Student: The target is intracellular septation protein A from Gammaproteobacteria: MSTNMVVYINDSRRIEFDRGSSLPGQVRHRLEALDLELARGVELPQGRIDTPTTEQKAHFAIEQLLNQLTREAGDSAVASLWCAYVATRLPALAAIRVAETAEGFEVDLQFD

The starting design is a 63-residue minibinder: SRERYRYIRISDEEFERRKQEMEDEVIRQIRETESEEERERLKDRLRRIRRMEGPVMPAGRIQ

Modelled complex:
């Protein structure tokens, strides 16, 4: 299990989550509430997933993270929350590397 | 180990069209249900759909 998870956009560090630090209680409660909300189903442009698995919830969170980090009007607090969600639900994930392409993005998930 | 994924951006128009279709379907279900519990669940779903942002979609796993 890695101690940190890092999100890179085009090789530039954008967010780092420190797994070695205790989460503030308020953050922990927000992540728990978020997980319960996602468990009721996720709404995606490609369709609804009624009973998402942990992996599907994490991939939804990565999609949301991408939307916040790649838009001019993106919200860094929202991106950080999704990053914390992914880091806590996929404890072996060491890095999310995002590279822009002509049609969108390539994402490399690096696990320990 | 590594997992690699490709994501695409659909047009803003296509995203809004799909989003509107999802909203319309839930609105219809809200009108048709007689259960107050189900109506509240559907209203929560509608709020979630209305908050959807960004039309980045997975396009498949790369080897």
């Amino acid at each position: 299990m890695s101690t940190n998870m890092v999100v890179y956009i085009n090789d530039s560090r954008r967010i780092e989550f420190d797994r070695g630090s205790s989460l503030p209680g308020q953050v922990r409660h927000r992540l728990e509430a978020l997980d319960l909300e996602l468990a009721r189903g996720v709404e995606l442009p490609q369709g609804r997933i009624d009973t998402p698995t942990t992996e599907q919830k994490a991939h939804f969170a990565i999609e949301q993270l991408l939307n916040q980090l790649t838009r001019e009007a993106g919200d860094s607090a929202v991106a950080s929350l999704w990053c914390a969600y992914v880091a806590t639900r996929l404890p072996a994930l060491a890095a999310i590397r995002v590279a822009e392409t002509a049609e969108g993005f390539e994402v490399d998930l690096q696990f320990d | 180990s590594r997992e690699r994924y490709r994501y695409i951006r659909i047009s803003d128009e296509e995203f809004e069209r799909r989003k509107q279709e999802m909203e319309d379907e839930v609105i219809r279900q809200i009108r048709e249900t007689e259960s107050e519990e189900e109506r509240e669940r559907l209203k929560d779903r509608l709020r979630r759909i209305r908050r959807m942002e960004g039309p980045v979609m997975p396009a498949g796993r790369i080897q």

Where do they meet?

Tutor: The binder's first strand pairs with the target's backbone from Glu103 to Phe111. Its second strand lies against the target helix bearing Glu63, Leu66 and Asn67, and its second helix faces target Glu37 and Arg40. Every structure and binding effect here is computed, not measured.

Student: Does p.Ile8Tyr/p.Ile49Leu/p.Glu53Pro weaken binding?

Tutor: No, predicted binding is about unchanged. In a binder loop, Pro53 trades a backbone hydrogen bond to target Asn67 for packing against Phe60. Helical Leu49 rests more fully on target Glu43, while position 8 stays peripheral. The start remains the running best.

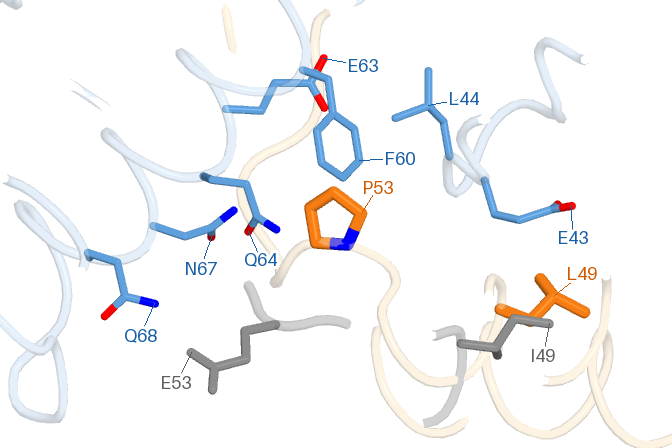
Edits p.Glu53Pro/p.Ile49Leu near target Glu43, Phe60 and Asn67, with old side chains gray, new ones orange and target residues blue. Dashes in these pictures mark polar contacts in a single prediction; the text follows the consensus of the predictions, so the two can differ.

Student: I need something at least as good as the running best. Does p.Glu3Ser/p.Arg4Ala/p.Asp44Thr clear that bar?

Tutor: No, it is predicted to fall short. The edits remove salt bridges from first-strand Arg4 to target Glu106 and from helical Asp44 to target Arg40. Those losses may matter, but the candidate cannot be placed reliably.

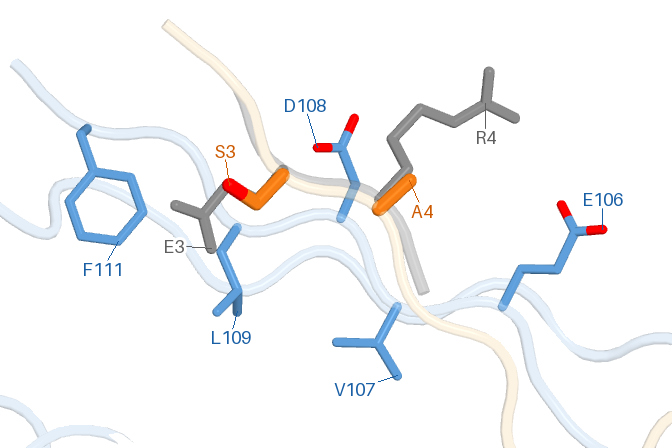
Edits p.Glu3Ser/p.Arg4Ala near target Glu106, Asp108 and Phe111.

Student: Is it correct that p.Glu3Leu/p.Arg45Gln/p.Glu53Asp outperforms the running best?

Tutor: No, predicted performance is on par. Leu3 and Gln45 remove like-charge pairings with target Glu55 and Arg48, respectively, and Asp53 forms a salt bridge to target Arg71. These apparent gains bring no clear advantage.

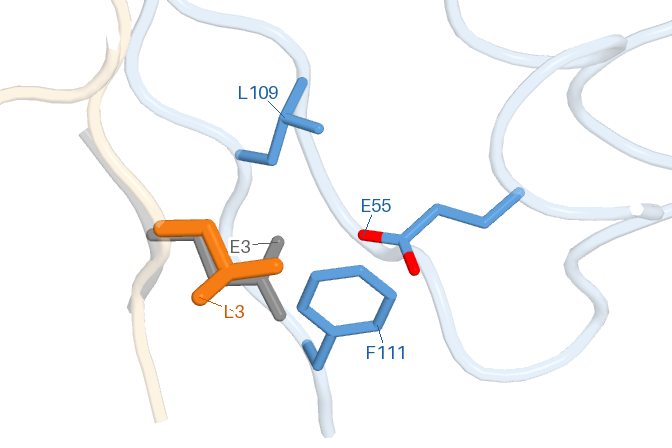
Edit p.Glu3Leu near target Glu55, Leu109 and Phe111.

Student: Choose a label for p.Tyr5Arg/p.Arg6Tyr/p.Arg51Gln: beneficial, detrimental or neutral.

Tutor: Strongly detrimental in the prediction, with no dependable pose. First-strand Tyr5 normally lies on target His59 and Leu109, a surface that may suit a ring better than a charge. Arg51's salt bridge to target Glu37 also goes, and no single edit can be blamed.

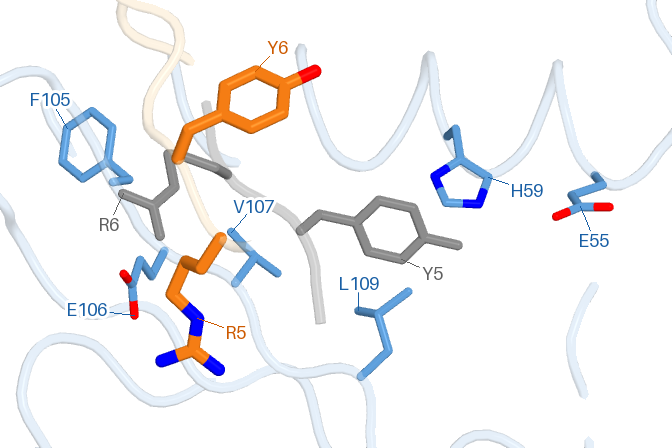
Edits p.Tyr5Arg/p.Arg6Tyr, laid onto the earlier pose, near target His59, Glu106 and Leu109.

Student: Which direction does binding move with p.Arg2Asp/p.Glu3Arg/p.Val56Asn?

Tutor: Predicted binding stays about flat. Position 2 loses its salt bridge to target Asp108, and position 56 loses its packing. But the pose shifts: binder Arg4 now pairs with Asp108, and Tyr5's backbone with target Leu109, which may compensate.

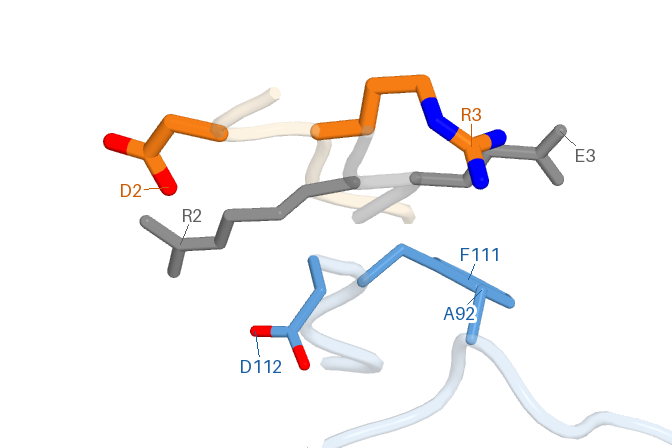
Edits p.Glu3Arg/p.Arg2Asp near target Phe111 and Asp112, with the old binder laid onto the new pose.

Student: Does p.Glu3Thr/p.Arg6Trp/p.Arg18Tyr make a weaker binder?

Tutor: Yes, it is predicted to be far weaker. Beforehand, Glu3 contacts target Leu109 and Phe111, Arg6 only grazes the target, and helical Arg18 has no lasting contact. With the new pose uncertain, contacts cannot explain the drop.

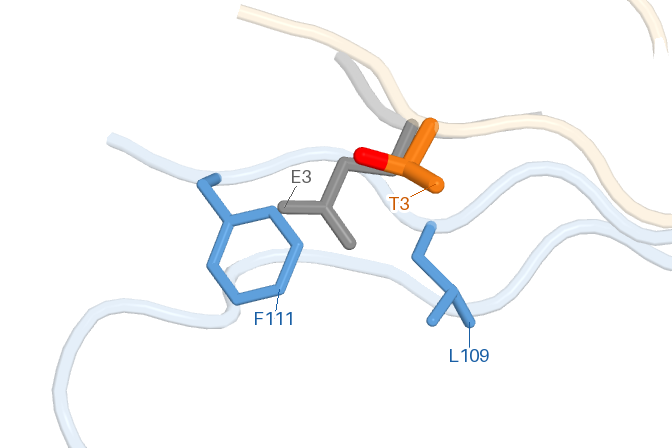
Edit p.Glu3Thr near target Leu109 and Phe111.

Student: Does p.Glu3Ile alone at least match the running best?

Tutor: Yes, it is predicted to match it. Ile3 keeps the backbone bond to target Leu109 and the packing on Phe111, suggesting that this strand position needs no charge.

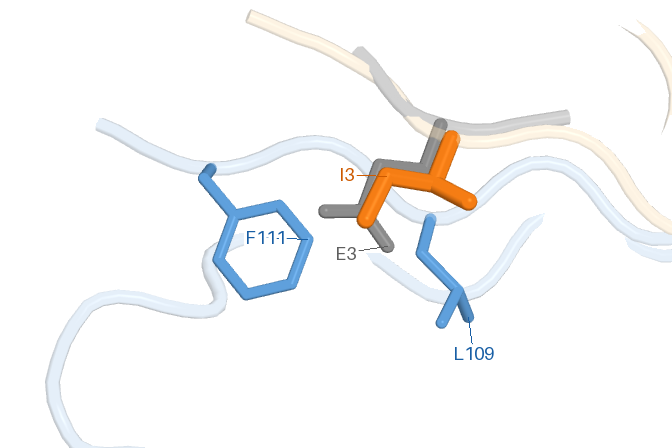
Edit p.Glu3Ile beside target Leu109 and Phe111.

Student: Is it fair to say p.Ile8His outperforms the running best?

Tutor: No, the predictions are level. Either side chain only brushes target Glu103 and Gly104, so probably contributes little. The start is still the running best.

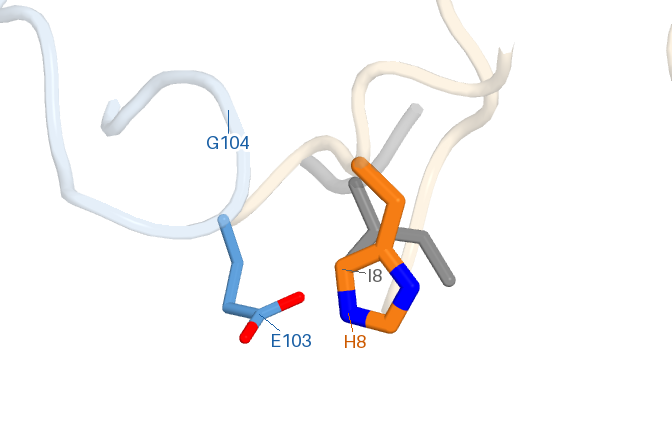
Edit p.Ile8His near target Glu103 and Gly104.

Student: Is p.Met22Arg/p.Arg48Phe/p.Gly54Pro beneficial, detrimental or neutral?

Tutor: Detrimental, as modelled. It replaces Met22, which leans on target Glu43, puts a nonpolar ring in a helix facing target arginines, and probably stiffens a binder loop. Without a trustworthy pose, the cause stays open.

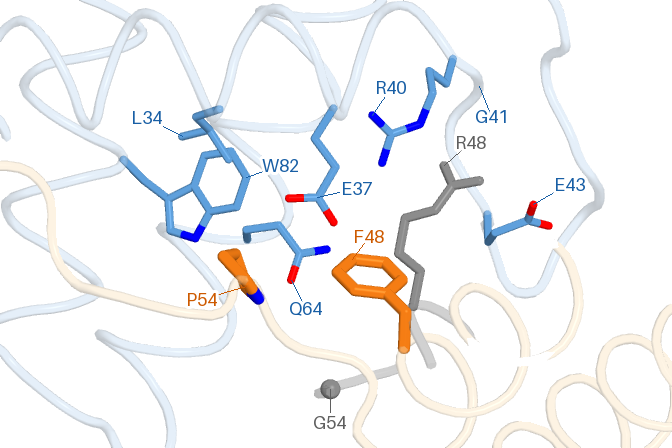
Edits p.Arg48Phe/p.Gly54Pro, laid onto the earlier pose, near target Glu37, Arg40 and Gln64.

Student: Which way does binding move with p.Val56Ile?

Tutor: Upward, in the prediction. On the second strand, Ile56 keeps valine's packing against target Leu66, Asn67 and Phe105 and adds a backbone hydrogen bond to Asn67. Its extra carbon plausibly fills this largely nonpolar patch better. This candidate becomes the running best.

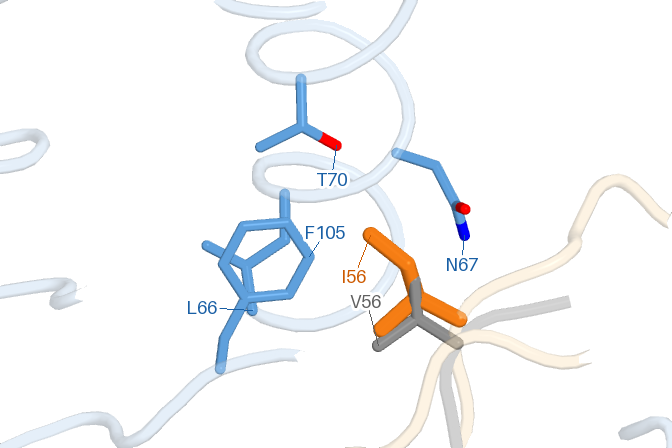
Edit p.Val56Ile among target Leu66, Asn67, Thr70 and Phe105.

Student: Does adding p.Arg51His weaken binding?

Tutor: No, computed binding is much the same. This second-helix position loses its salt bridge to target Glu37, which therefore seems dispensable. The edit is not kept.

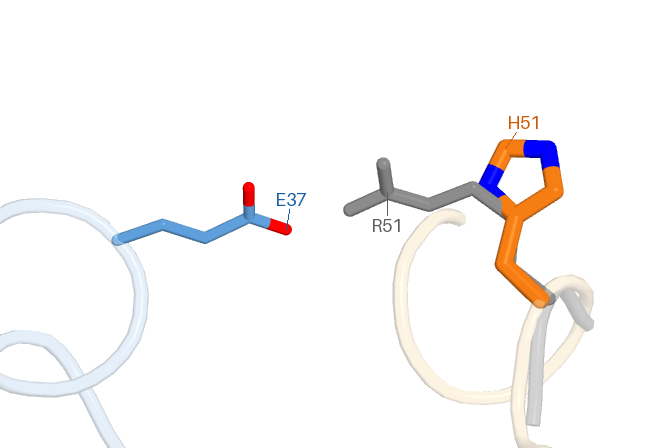
Edit p.Arg51His near target Glu37.

Student: Does p.Arg2Lys/p.Arg48Asp/p.Glu53Gln meet the bar of the running best?

Tutor: No, its predicted binding falls short. Binder Asp48 gains salt bridges to target Arg40 and Arg48, but loses the long arginine's hydrogen bonds to the target backbone at Glu37, Arg40 and Gly41. Salt bridges from binder positions 2 and 44 also vanish, as does Glu53's hydrogen bond to target Gln68. Together, the losses may outweigh the better charge match.

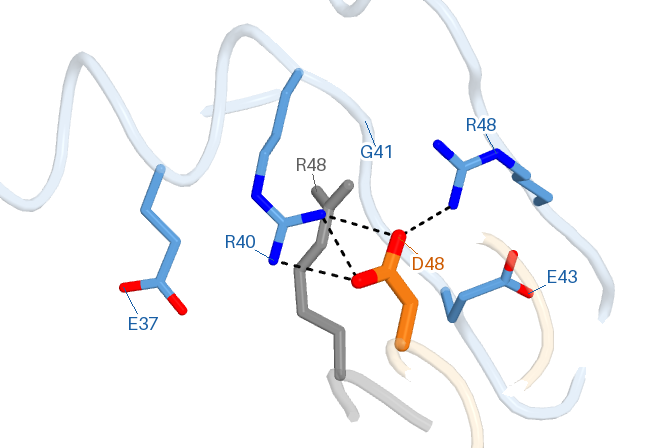
Edit p.Arg48Asp near target Glu37, Arg40, Gly41 and Arg48.

Student: Is it correct that p.Arg18Met outperforms the running best?

Tutor: No, it is predicted to underperform. Both residues pack against target Pro45 from the first helix, but binder Met22 loses contact with target Leu44, and binder Arg48 loses its bond to target Gly41. The effect may be indirect.

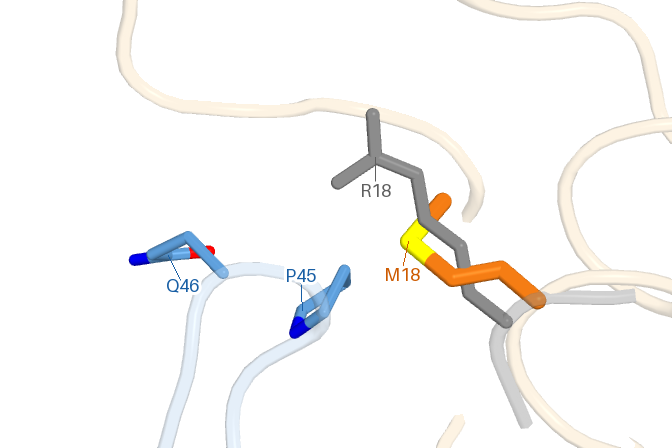
Edit p.Arg18Met near target Pro45 and Gln46.

Student: Which label fits p.Lys43Glu/p.Arg51Glu/p.Pro58Phe: beneficial, detrimental or neutral?

Tutor: Beneficial, by a large predicted margin. Where second-strand Pro58 rests on target Gln46, Phe58 makes backbone hydrogen bonds to Gln46 and Glu63 and packs against His59. Unlike proline, phenylalanine offers a backbone NH and an aromatic ring. Binder Tyr5 and Tyr7 also gain hydrogen bonds to target Glu55 and His59, respectively.

Binder Glu43 has no steady contact, and Glu51 sits near the like-charged target Glu37. Phe58 is thus a plausible contributor, though no candidate isolates it. All three edits enter the running best.

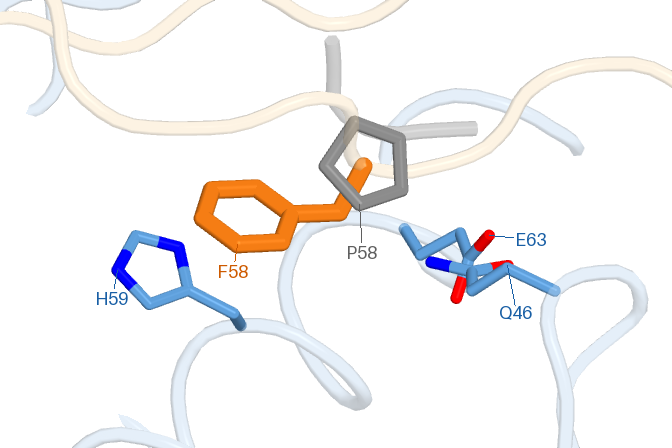
Edit p.Pro58Phe among target Gln46, His59 and Glu63.

Student: Where does binding go with p.Tyr7Asp/p.Arg18Lys/p.Ile62Ala?

Tutor: Sharply downward in the prediction, with no reliable placement. First-strand Tyr7 normally nestles against target Ile62, Glu63, Leu66 and Val107, where a short, negative aspartate should fit poorly. The other edits may also disturb contacts with target Pro45 and Glu106.

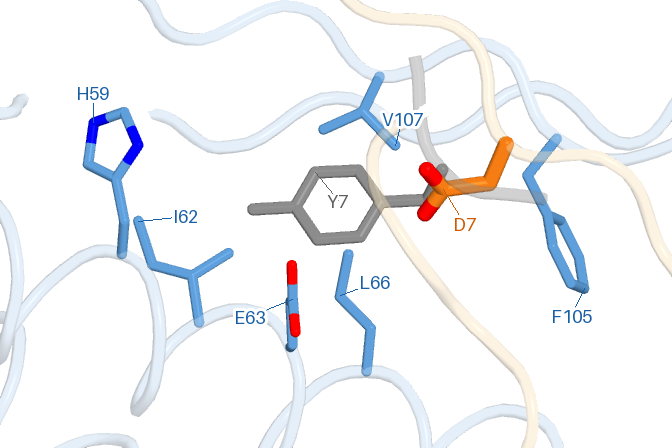
Edit p.Tyr7Asp near target His59, Ile62, Glu63 and Leu66.

Student: Does p.Arg4His/p.Asp44Glu/p.Ile56Leu make a weaker binder?

Tutor: Yes, far weaker, as computed. His4 loses the salt bridge to target Glu106, though it hydrogen-bonds to Asp108. Glu44 keeps its charge but hardly engages target Arg40. Differently branched Leu56 loses contact with target Thr70 and the backbone bond to Asn67. Any of these could contribute.

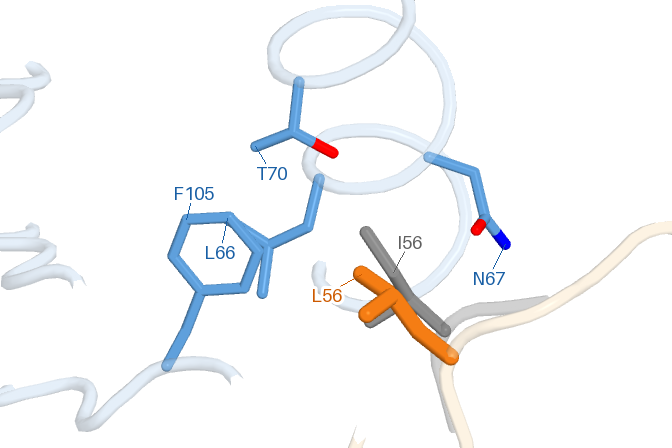
Edit p.Ile56Leu among target Leu66, Asn67, Thr70 and Phe105.

Student: Which design is best overall?

Tutor: The one carrying p.Lys43Glu/p.Arg51Glu/p.Val56Ile/p.Pro58Phe, with a confidently modelled interface and far better predicted binding than the start: SRERYRYIRISDEEFERRKQEMEDEVIRQIRETESEEERERLEDRLRRIREMEGPIMFAGRIQ

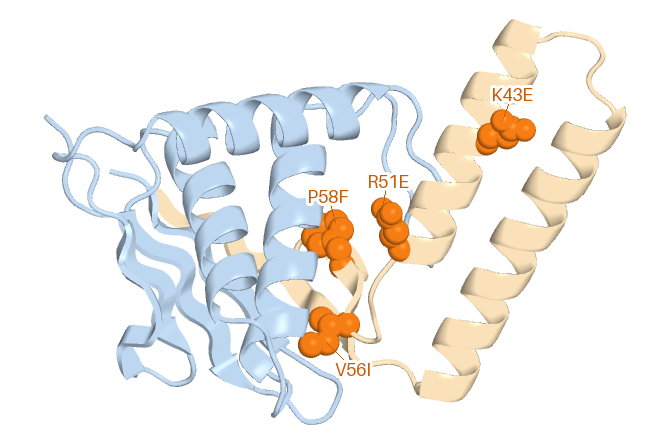
The final complex, with the target pale blue, the binder pale orange and side chains that differ from the start as orange spheres.

Student: What does this target want from a binder?

Tutor: The predictions favor a first strand paired with the target's backbone, with aromatic Tyr5 and Tyr7 reaching the helix around target His59, and Arg2 and Arg4 meeting target Asp108 and Glu106. On the second strand, they favor nonpolar, beta-branched Ile56 and, on less direct evidence, an aromatic residue with a free backbone NH at 58. In the binder's helices, they favor keeping Arg18, and probably the short, acidic Asp44 and long, basic Arg48.

Binder positions 3, 8 and 51 tolerate several side chains. Charges replacing Tyr5 or Tyr7 look worth avoiding, as does trading bonds to the target's backbone for a simple charge match, though both warnings rest on combined edits.